# Side-chain swaps in a nanobody against a bacterial endonuclease

The target is an endonuclease, or possibly one domain of it, from the bacterial candidate phyla.

Target sequence: MNDLKTKGQLGEQLAQERYLARGYQLKAKNFTIRGGEIDLVMQKADELVFVEVKVVDGIQDWTSYLSARKFQALERSIEAYCFREGWEESVRLDVVFIARGKVLEVYENVSNN

Starting nanobody: DVQLVESGGGLVQAGGSLRVSCAASGRTSSIRATGWFRQAPGKEREFVAAIGLLIGPTYYADSVKGRFTISRDSAKNTVYLQMNSLKPEDTAVYYCAANVKSLVVRVRTEETYDYWGQGTQVTVSS

Predicted structure:
């Protein structure tokens, strides 16, 4: 078993479970295009939430995690997903940090201008 | 700031074609979407078409779908609206609009767009 792949899969499952418990529905996992990927896509009512999951050893400054280049790749992936699915309502991007088998932090709507 | 200038409007016979252009200048790299809206005399301004500028998805109002095509030339910072099979009810002032916010959705809604051109008149005679 690849330990890194297993830890990544467990981190995504923990993030998914947190959103499910809060009334979101899973729409997609590991959505990928050329030049980008999205770990989870969750929906509640008329809002689509794109979730970037990061498994870490401790506290992280999410602003250093979302470099301009990383954010642009996420933007492209979100545009592609929304177009493919015909989604034209609200979206947001969340970052979820996982440490030691637990959700450490959730930063909601990190794309807000 | 972003400035938008429409051109290419004019008078055309029903069934004819016309291409309008929206040339952007200023901080054009910040543009995430460009839309076309139109307003006929005595009517509310309505959505016509839009294009996302990251991967290029296109959106159309039902009334123009199949007749109008939106496209872009990134090198010229210009978005085009090719209008075919024109009808008298397409007569309107056509405005282009640009969104500079990230994660662009709700492309059919005027509030989504931050910058607007002055408009170009399209008149379709019967």
């Amino acid at each position: 078993m690849n330990d890194l792949k297993t830890k990544g899969q467990l981190g995504e499952q923990l993030a998914q479970e947190r959103y499910l418990a809060r009334g979101y529905q899973l729409k997609a996992k590991n959505f990928t295009i050329r030049g980008g990927e999205i770990d989870l896509v969750m929906q509640k009512a008329d809002e689509l939430v794109f979730v970037e999951v990061k498994v870490v050893d401790g506290i992280q400054d999410w602003t250093s995690y979302l470099s301009a280049r990383k954010f642009q790749a996420l933007e492209r992936s979100i545009e592609a997903y929304c177009f493919r699915e015909g989604w034209e309502e609200s979206v947001r991007l969340d970052v979820v940090f996982i440490a030691r088998g637990k959700v450490l932090e959730v930063y909601e709507n990190v794309s807000n201008n | 700031d972003v400035q938008l200038v429409e051109s290419g409007g004019g008078l055309v016979q029903a069934g004819g074609s016309l291409r309008v252009s929206c040339a952007a200048s200023g901080r054009t790299s910040s543009i995430r979407a460009t839309g076309w809206f139109r307003q006929a005399p005595g009517k509310e301004r309505e959505f016509v078409a839009a294009i996302g500028l990251l991967i290029g998805p296109t959106y159309y109002a039902d009334s123009v779908k199949g007749r109008f095509t939106i496209s872009r030339d990134s090198a010229k910072n210009t978005v085009y609206l090719q209008m075919n099979s024109l009808k008298p009810e397409d007569t309107a002032v056509y405005y282009c609009a640009a969104n500079v916010k990230s994660l662009v959705v709700r492309v059919r809604t005027e509030e989504t767009y931050d910058y607007w051109g002055q408009g170009t008149q399209v008149t379709v005679s019967s």

The site on the target joins a helical face, bearing Glu75, Arg76, Glu79 and Phe83, to a loop with Glu88 and Glu89, a strand around Val91, and the C-terminal tail. Numbering is sequential along each chain, not by an antibody scheme. All structures and binding effects here come from computed models, not measurements. Each trial modifies the best design so far, called the incumbent.

## 1. P57S and S102R

Together, P57S in CDR2 and S102R in CDR3 leave predicted binding about level, so the starting design stays. Binder Ser57 keeps proline's packing against target Glu79 and Phe83 and adds hydrogen bonds to Glu79. Binder Arg102 loses serine's hydrogen bonds to target Ser111 and Asn113. The two effects may cancel.

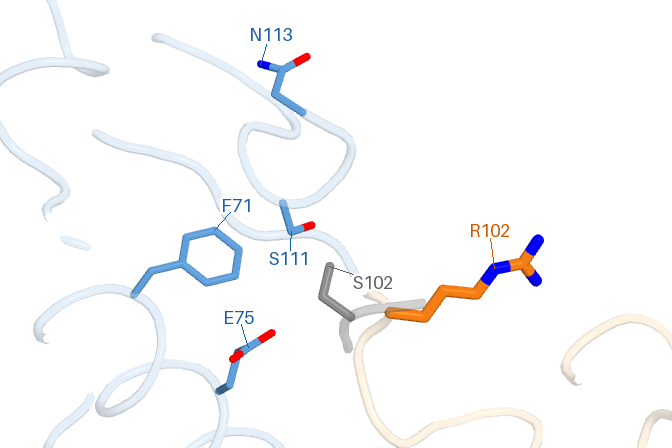
S102R, with the old side chain gray, the new one orange, and target Phe71, Glu75, Ser111 and Asn113 blue. These views use one predicted model apiece and draw its polar contacts as dashes; the text follows the consensus of the predictions, so the two can differ.

## 2. G52R and R106N

The calculation strongly disfavors G52R with R106N, finding no reliable binding mode. Asparagine cannot reproduce the salt bridge from binder Arg106 to target Glu89, while arginine may crowd CDR2 where binder Gly52 only grazes target Glu79.

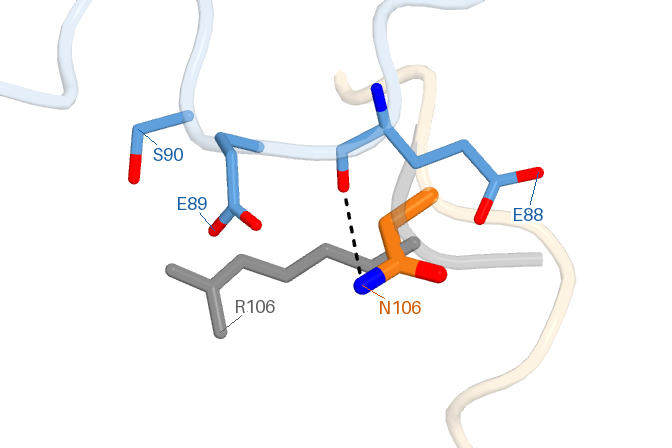
R106N beside target Glu88, Glu89 and Ser90.

## 3. P57K and S102R

Pairing P57K with S102R brings a large predicted loss, and the complex is uncertain. Only binder position 57 differs from trial 1, so serine outperforms lysine in this background. Despite its complementary charge, lysine may be too long to settle beside target Glu79.

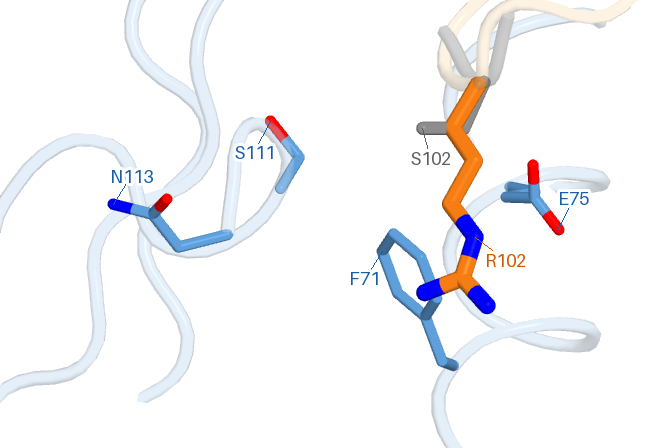
S102R with target Phe71, Glu75, Ser111 and Asn113.

## 4. S102Q and V105K

The CDR3 swaps S102Q and V105K are predicted to weaken binding. Binder Gln102 gives up the hydrogen bonds to the target's tail. Binder Lys105 lies against target Glu89, Ser90 and Val91 without forming a salt bridge, so its charge probably offers little compensation.

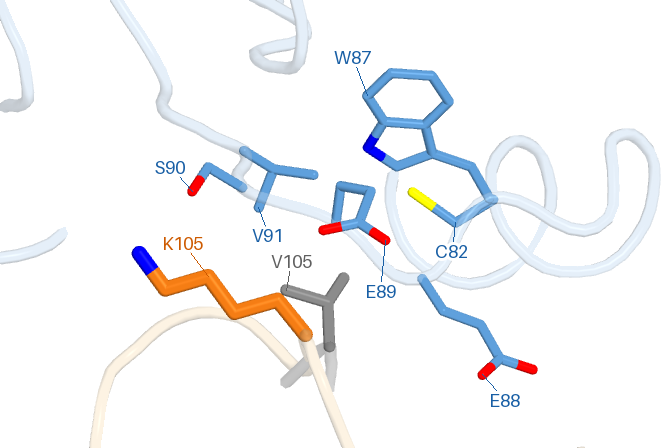
V105K near target Glu88, Glu89, Ser90 and Val91.

## 5. K101H and R106Y

A large predicted loss follows K101H with R106Y, and the nanobody cannot be placed with confidence. Binder Lys101 scarcely reaches the target, whereas Arg106 pairs with target Glu89. Losing that ion pair is a plausible cause, though neither swap is tested alone.

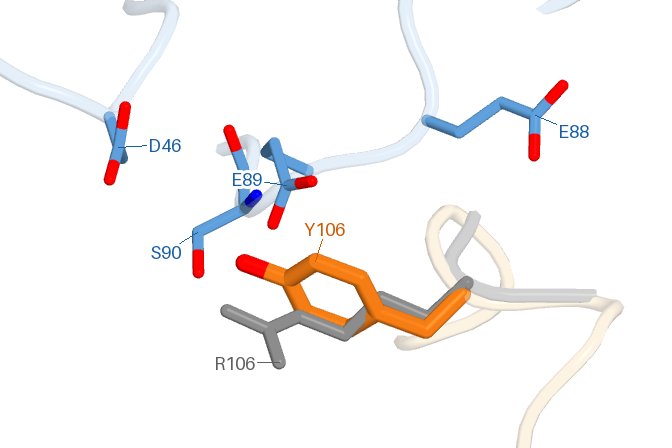
R106Y overlaid on the incumbent's pose, near target Glu88, Glu89 and Ser90.

## 6. I55H and L103M

I55H with L103M is strongly disfavored by the calculation, which yields no dependable complex. In the incumbent, binder Ile55 rests on the target helix, and binder Leu103 fits among target Glu75, Ile78, Val91 and Ser111. A polar ring and an unbranched chain may match these surfaces less well.

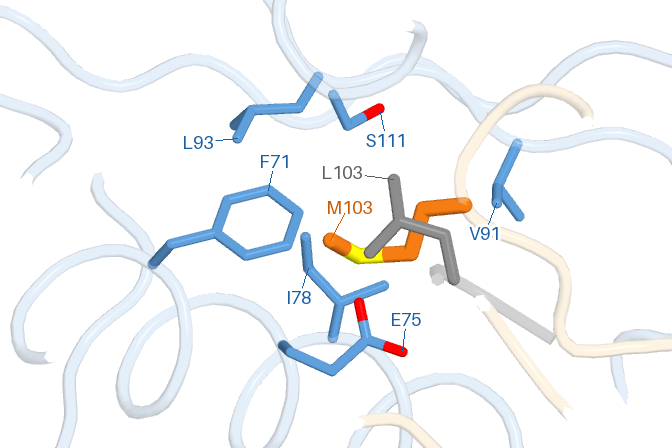
L103M among target Glu75, Ile78, Val91 and Ser111.

## 7. T58S and L103Q

Predicted binding falls sharply with T58S and L103Q, leaving the docking unresolved. Binder Thr58 only brushes target Phe83. Suspicion therefore falls on binder Gln103, whose amide would be costly to bury beside target Ile78 and Val91, although the CDR2 swap may also matter.

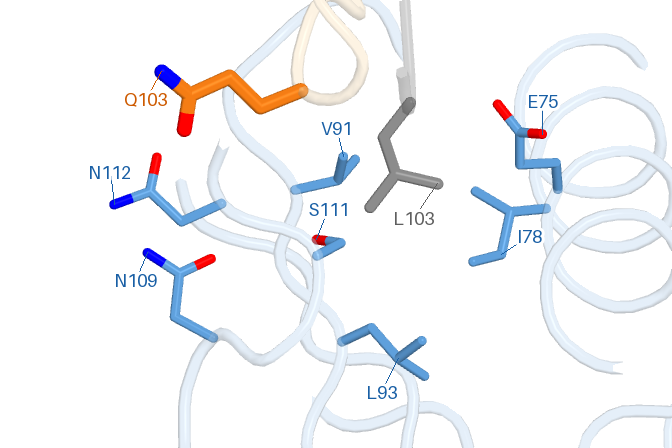
L103Q overlaid on the incumbent's pose, near target Ile78, Val91 and Leu93.

## 8. I55R and L103Y

Combining I55R and L103Y is predicted to weaken binding greatly, and no trustworthy arrangement emerges. Binder Arg55 would bring a like charge near target Arg76, while tyrosine may be too bulky for leucine's place between the target's helix and strand.

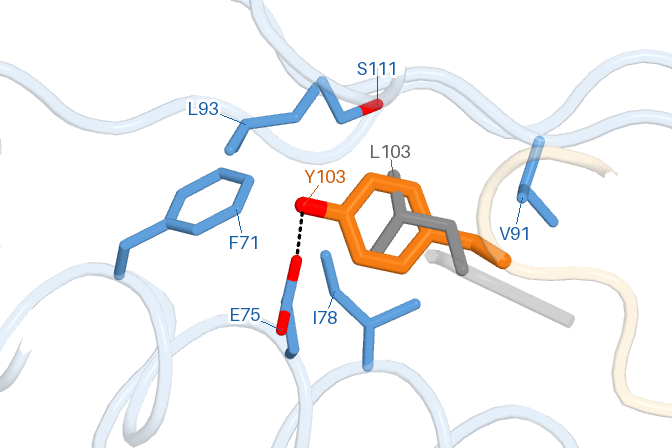
L103Y with target Phe71, Ile78, Val91 and Leu93.

## 9. I55V and P57S

The calculation favors I55V with P57S, and this design becomes the incumbent. Binder Val55, one carbon smaller than isoleucine, retains the packing against target Arg76, Glu79 and Ala80 and the backbone hydrogen bond to Glu79.

Binder Ser57 supplies a backbone NH and a hydroxyl, both absent from proline, and again hydrogen-bonds to target Glu79. These donors suit a carboxylate and plausibly explain the gain now that binder Ser102 is retained, but valine's share cannot be separated.

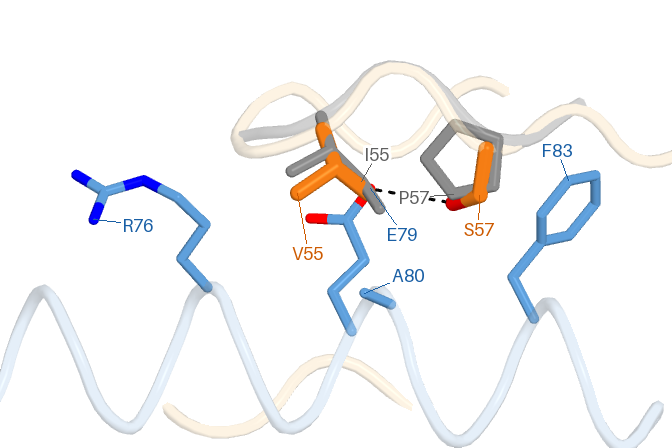
I55V and P57S against target Arg76, Glu79, Ala80 and Phe83.

## 10. L54F and S57Y

Introducing L54F and S57Y produces a large predicted loss. Binder Phe54 gains contact with target Gln72, and binder Tyr57 with target Ala80. However, target Glu79 loses its hydrogen bonds from binder positions 55 and 57, suggesting that the rings displace CDR2 from its polar partner.

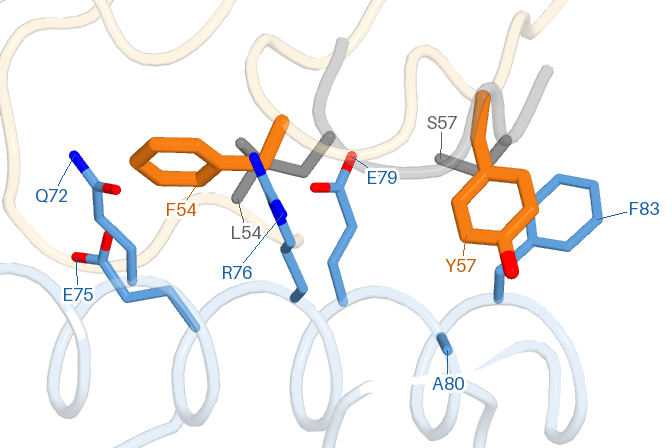
L54F and S57Y along target Gln72, Arg76, Glu79 and Phe83.

## 11. V105T and R108Y

V105T with R108Y is heavily disfavored by the calculation, with no convincing bound structure. Tyrosine removes the charge that pairs binder Arg108 with target Glu88. Threonine adds a hydroxyl where binder Val105 meets the nonpolar target Val91. Either could contribute.

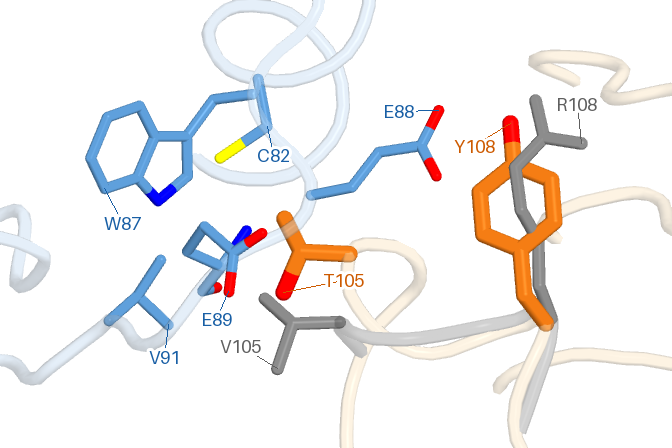
V105T and R108Y overlaid on the incumbent's pose, near target Glu88, Glu89 and Val91.

## 12. L54A and V105G

L54A and V105G give a predicted gain, and both are carried forward. Binder Ala54 gives up packing against target Glu75 but still touches Arg76 and keeps its backbone hydrogen bond to Glu79. Binder Gly105 makes only glancing contacts.

CDR3 contacts shift: binder Val100 gains a backbone hydrogen bond to target Asn113, while binder Val104 and Arg106 pack against target Glu79 and Glu89, respectively. Others disappear, including the backbone bond between binder Arg106 and target Glu88. Smaller residues may let the loops settle better, though neither swap can take sole credit.

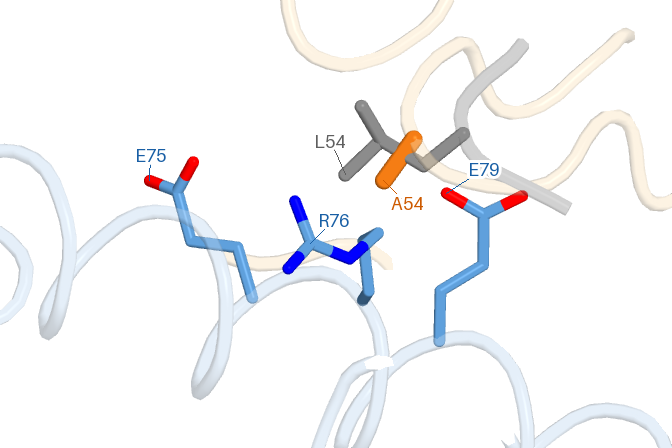
L54A beside target Glu75, Arg76 and Glu79.

## 13. A54Y and Y59S

With A54Y and Y59S, modelled binding weakens markedly. Binder Tyr54 adds hydrogen bonds to target Glu75 and Arg76, and binder Ser59 still touches target Phe83, so local contacts do not explain the loss. Farther away, binder Val100 loses its bond to target Asn113, perhaps reflecting a shifted fit.

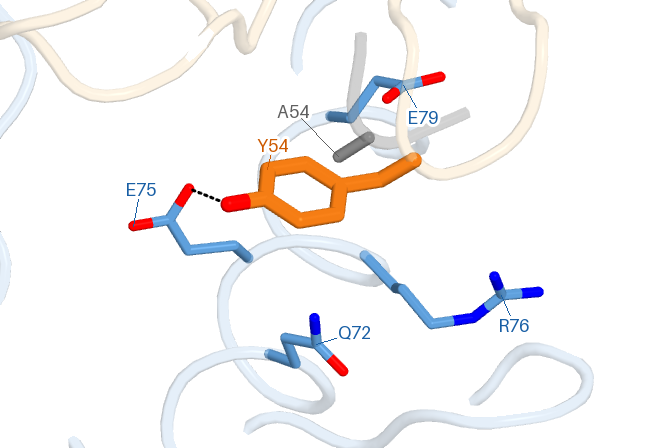
A54Y with target Gln72, Glu75, Arg76 and Glu79.

## 14. K101R and G105L

The calculation strongly disfavors K101R with G105L. Binder Arg101 finds no lasting partner, while Leu105 packs against target Cys82 and Val91. Other CDR3 residues lose contacts with target Ser90, Arg92 and Asn113, so filling this space may disturb the rest of the loop.

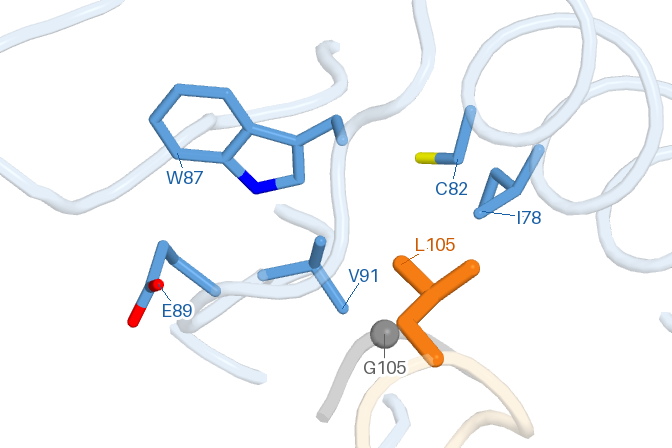
G105L near target Ile78, Cys82, Trp87 and Val91.

## 15. R32Q and G105N

R32Q plus G105N incurs a large predicted loss. In CDR1, neutral glutamine forfeits the salt bridge to target Glu75. Binder Asn105 meets target Val91, and the contacts that binder Val100 and Val104 gain in trial 12 vanish. Both lost charge and reduced loop freedom may count.

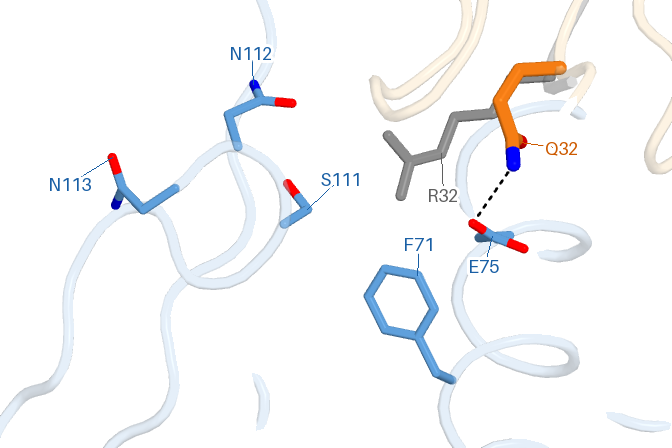
R32Q near target Phe71, Glu75 and Asn113.

## 16. L103R and G105K

L103R with G105K is predicted to weaken binding substantially. Binder Arg103 forms a salt bridge with target Glu75 but lacks leucine's packing against target Arg92 and Leu93. Binder Lys105 touches target Val91, and binder Val100 and Val104 again lose their contacts. The new ion pair apparently cannot repay these losses.

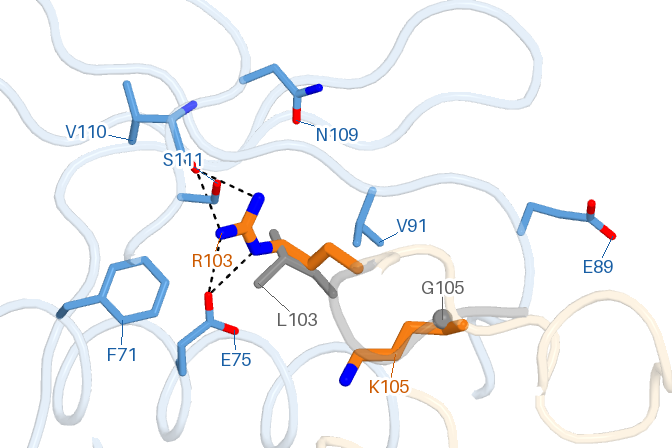
L103R and G105K with target Glu75, Glu89, Val91 and Val110.

## 17. L103I and R108G

A steep predicted loss accompanies L103I and R108G, and the binding geometry is indeterminate. Glycine eliminates the salt bridge to target Glu88, while isoleucine, branched nearer the backbone, may fit the target strand less well than leucine.

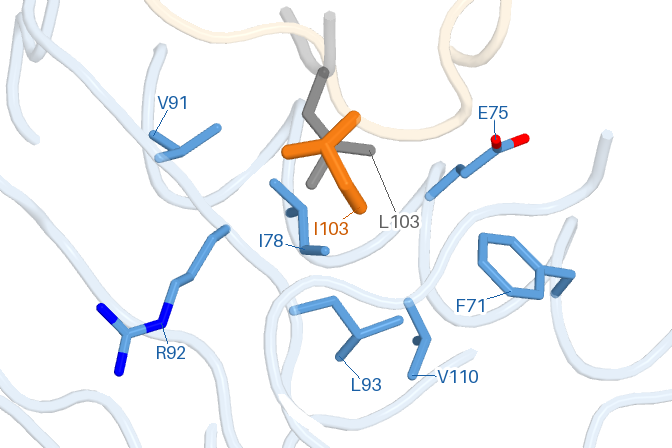
L103I beside target Ile78, Val91, Arg92 and Leu93.

## What the target wants

The best design comes from trial 12. It carries L54A, I55V, P57S and V105G, together a large predicted gain over the start.

Final nanobody: DVQLVESGGGLVQAGGSLRVSCAASGRTSSIRATGWFRQAPGKEREFVAAIGLAVGSTYYADSVKGRFTISRDSAKNTVYLQMNSLKPEDTAVYYCAANVKSLVGRVRTEETYDYWGQGTQVTVSS

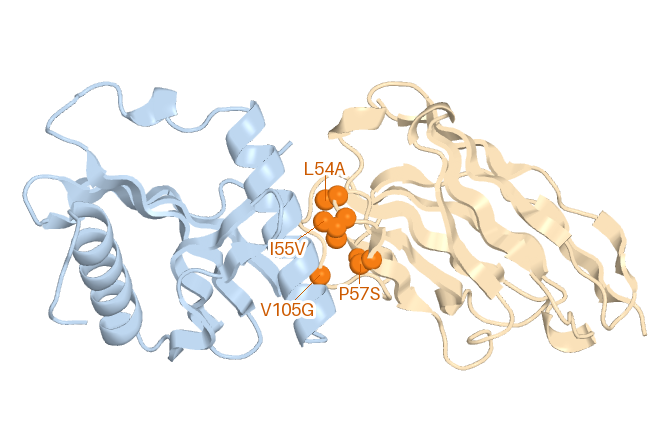
The final complex, with the target pale blue, the binder pale orange, and side chains that differ from the start as orange spheres.

The predictions favor a compact CDR2, with Ala54, Val55, Gly56 and Ser57 all offering backbone hydrogen bonds to target Glu79, and binder Tyr59 resting on target Phe83. They also favor keeping binder Arg32, Arg106 and Arg108 opposite target Glu75, Glu89 and Glu88, respectively. In CDR3, the preferred combination places hydrophobic Leu103 against the target strand and flexible glycine at 105.

The models argue against aromatic bulk at binder positions 54 and 57, lysine at 57, replacing Leu103, restoring a side chain at 105, and neutralizing the three arginines. Because swaps come in pairs, most of these single-position preferences remain inferences. A new contact is best weighed against those it displaces elsewhere in the modelled interface.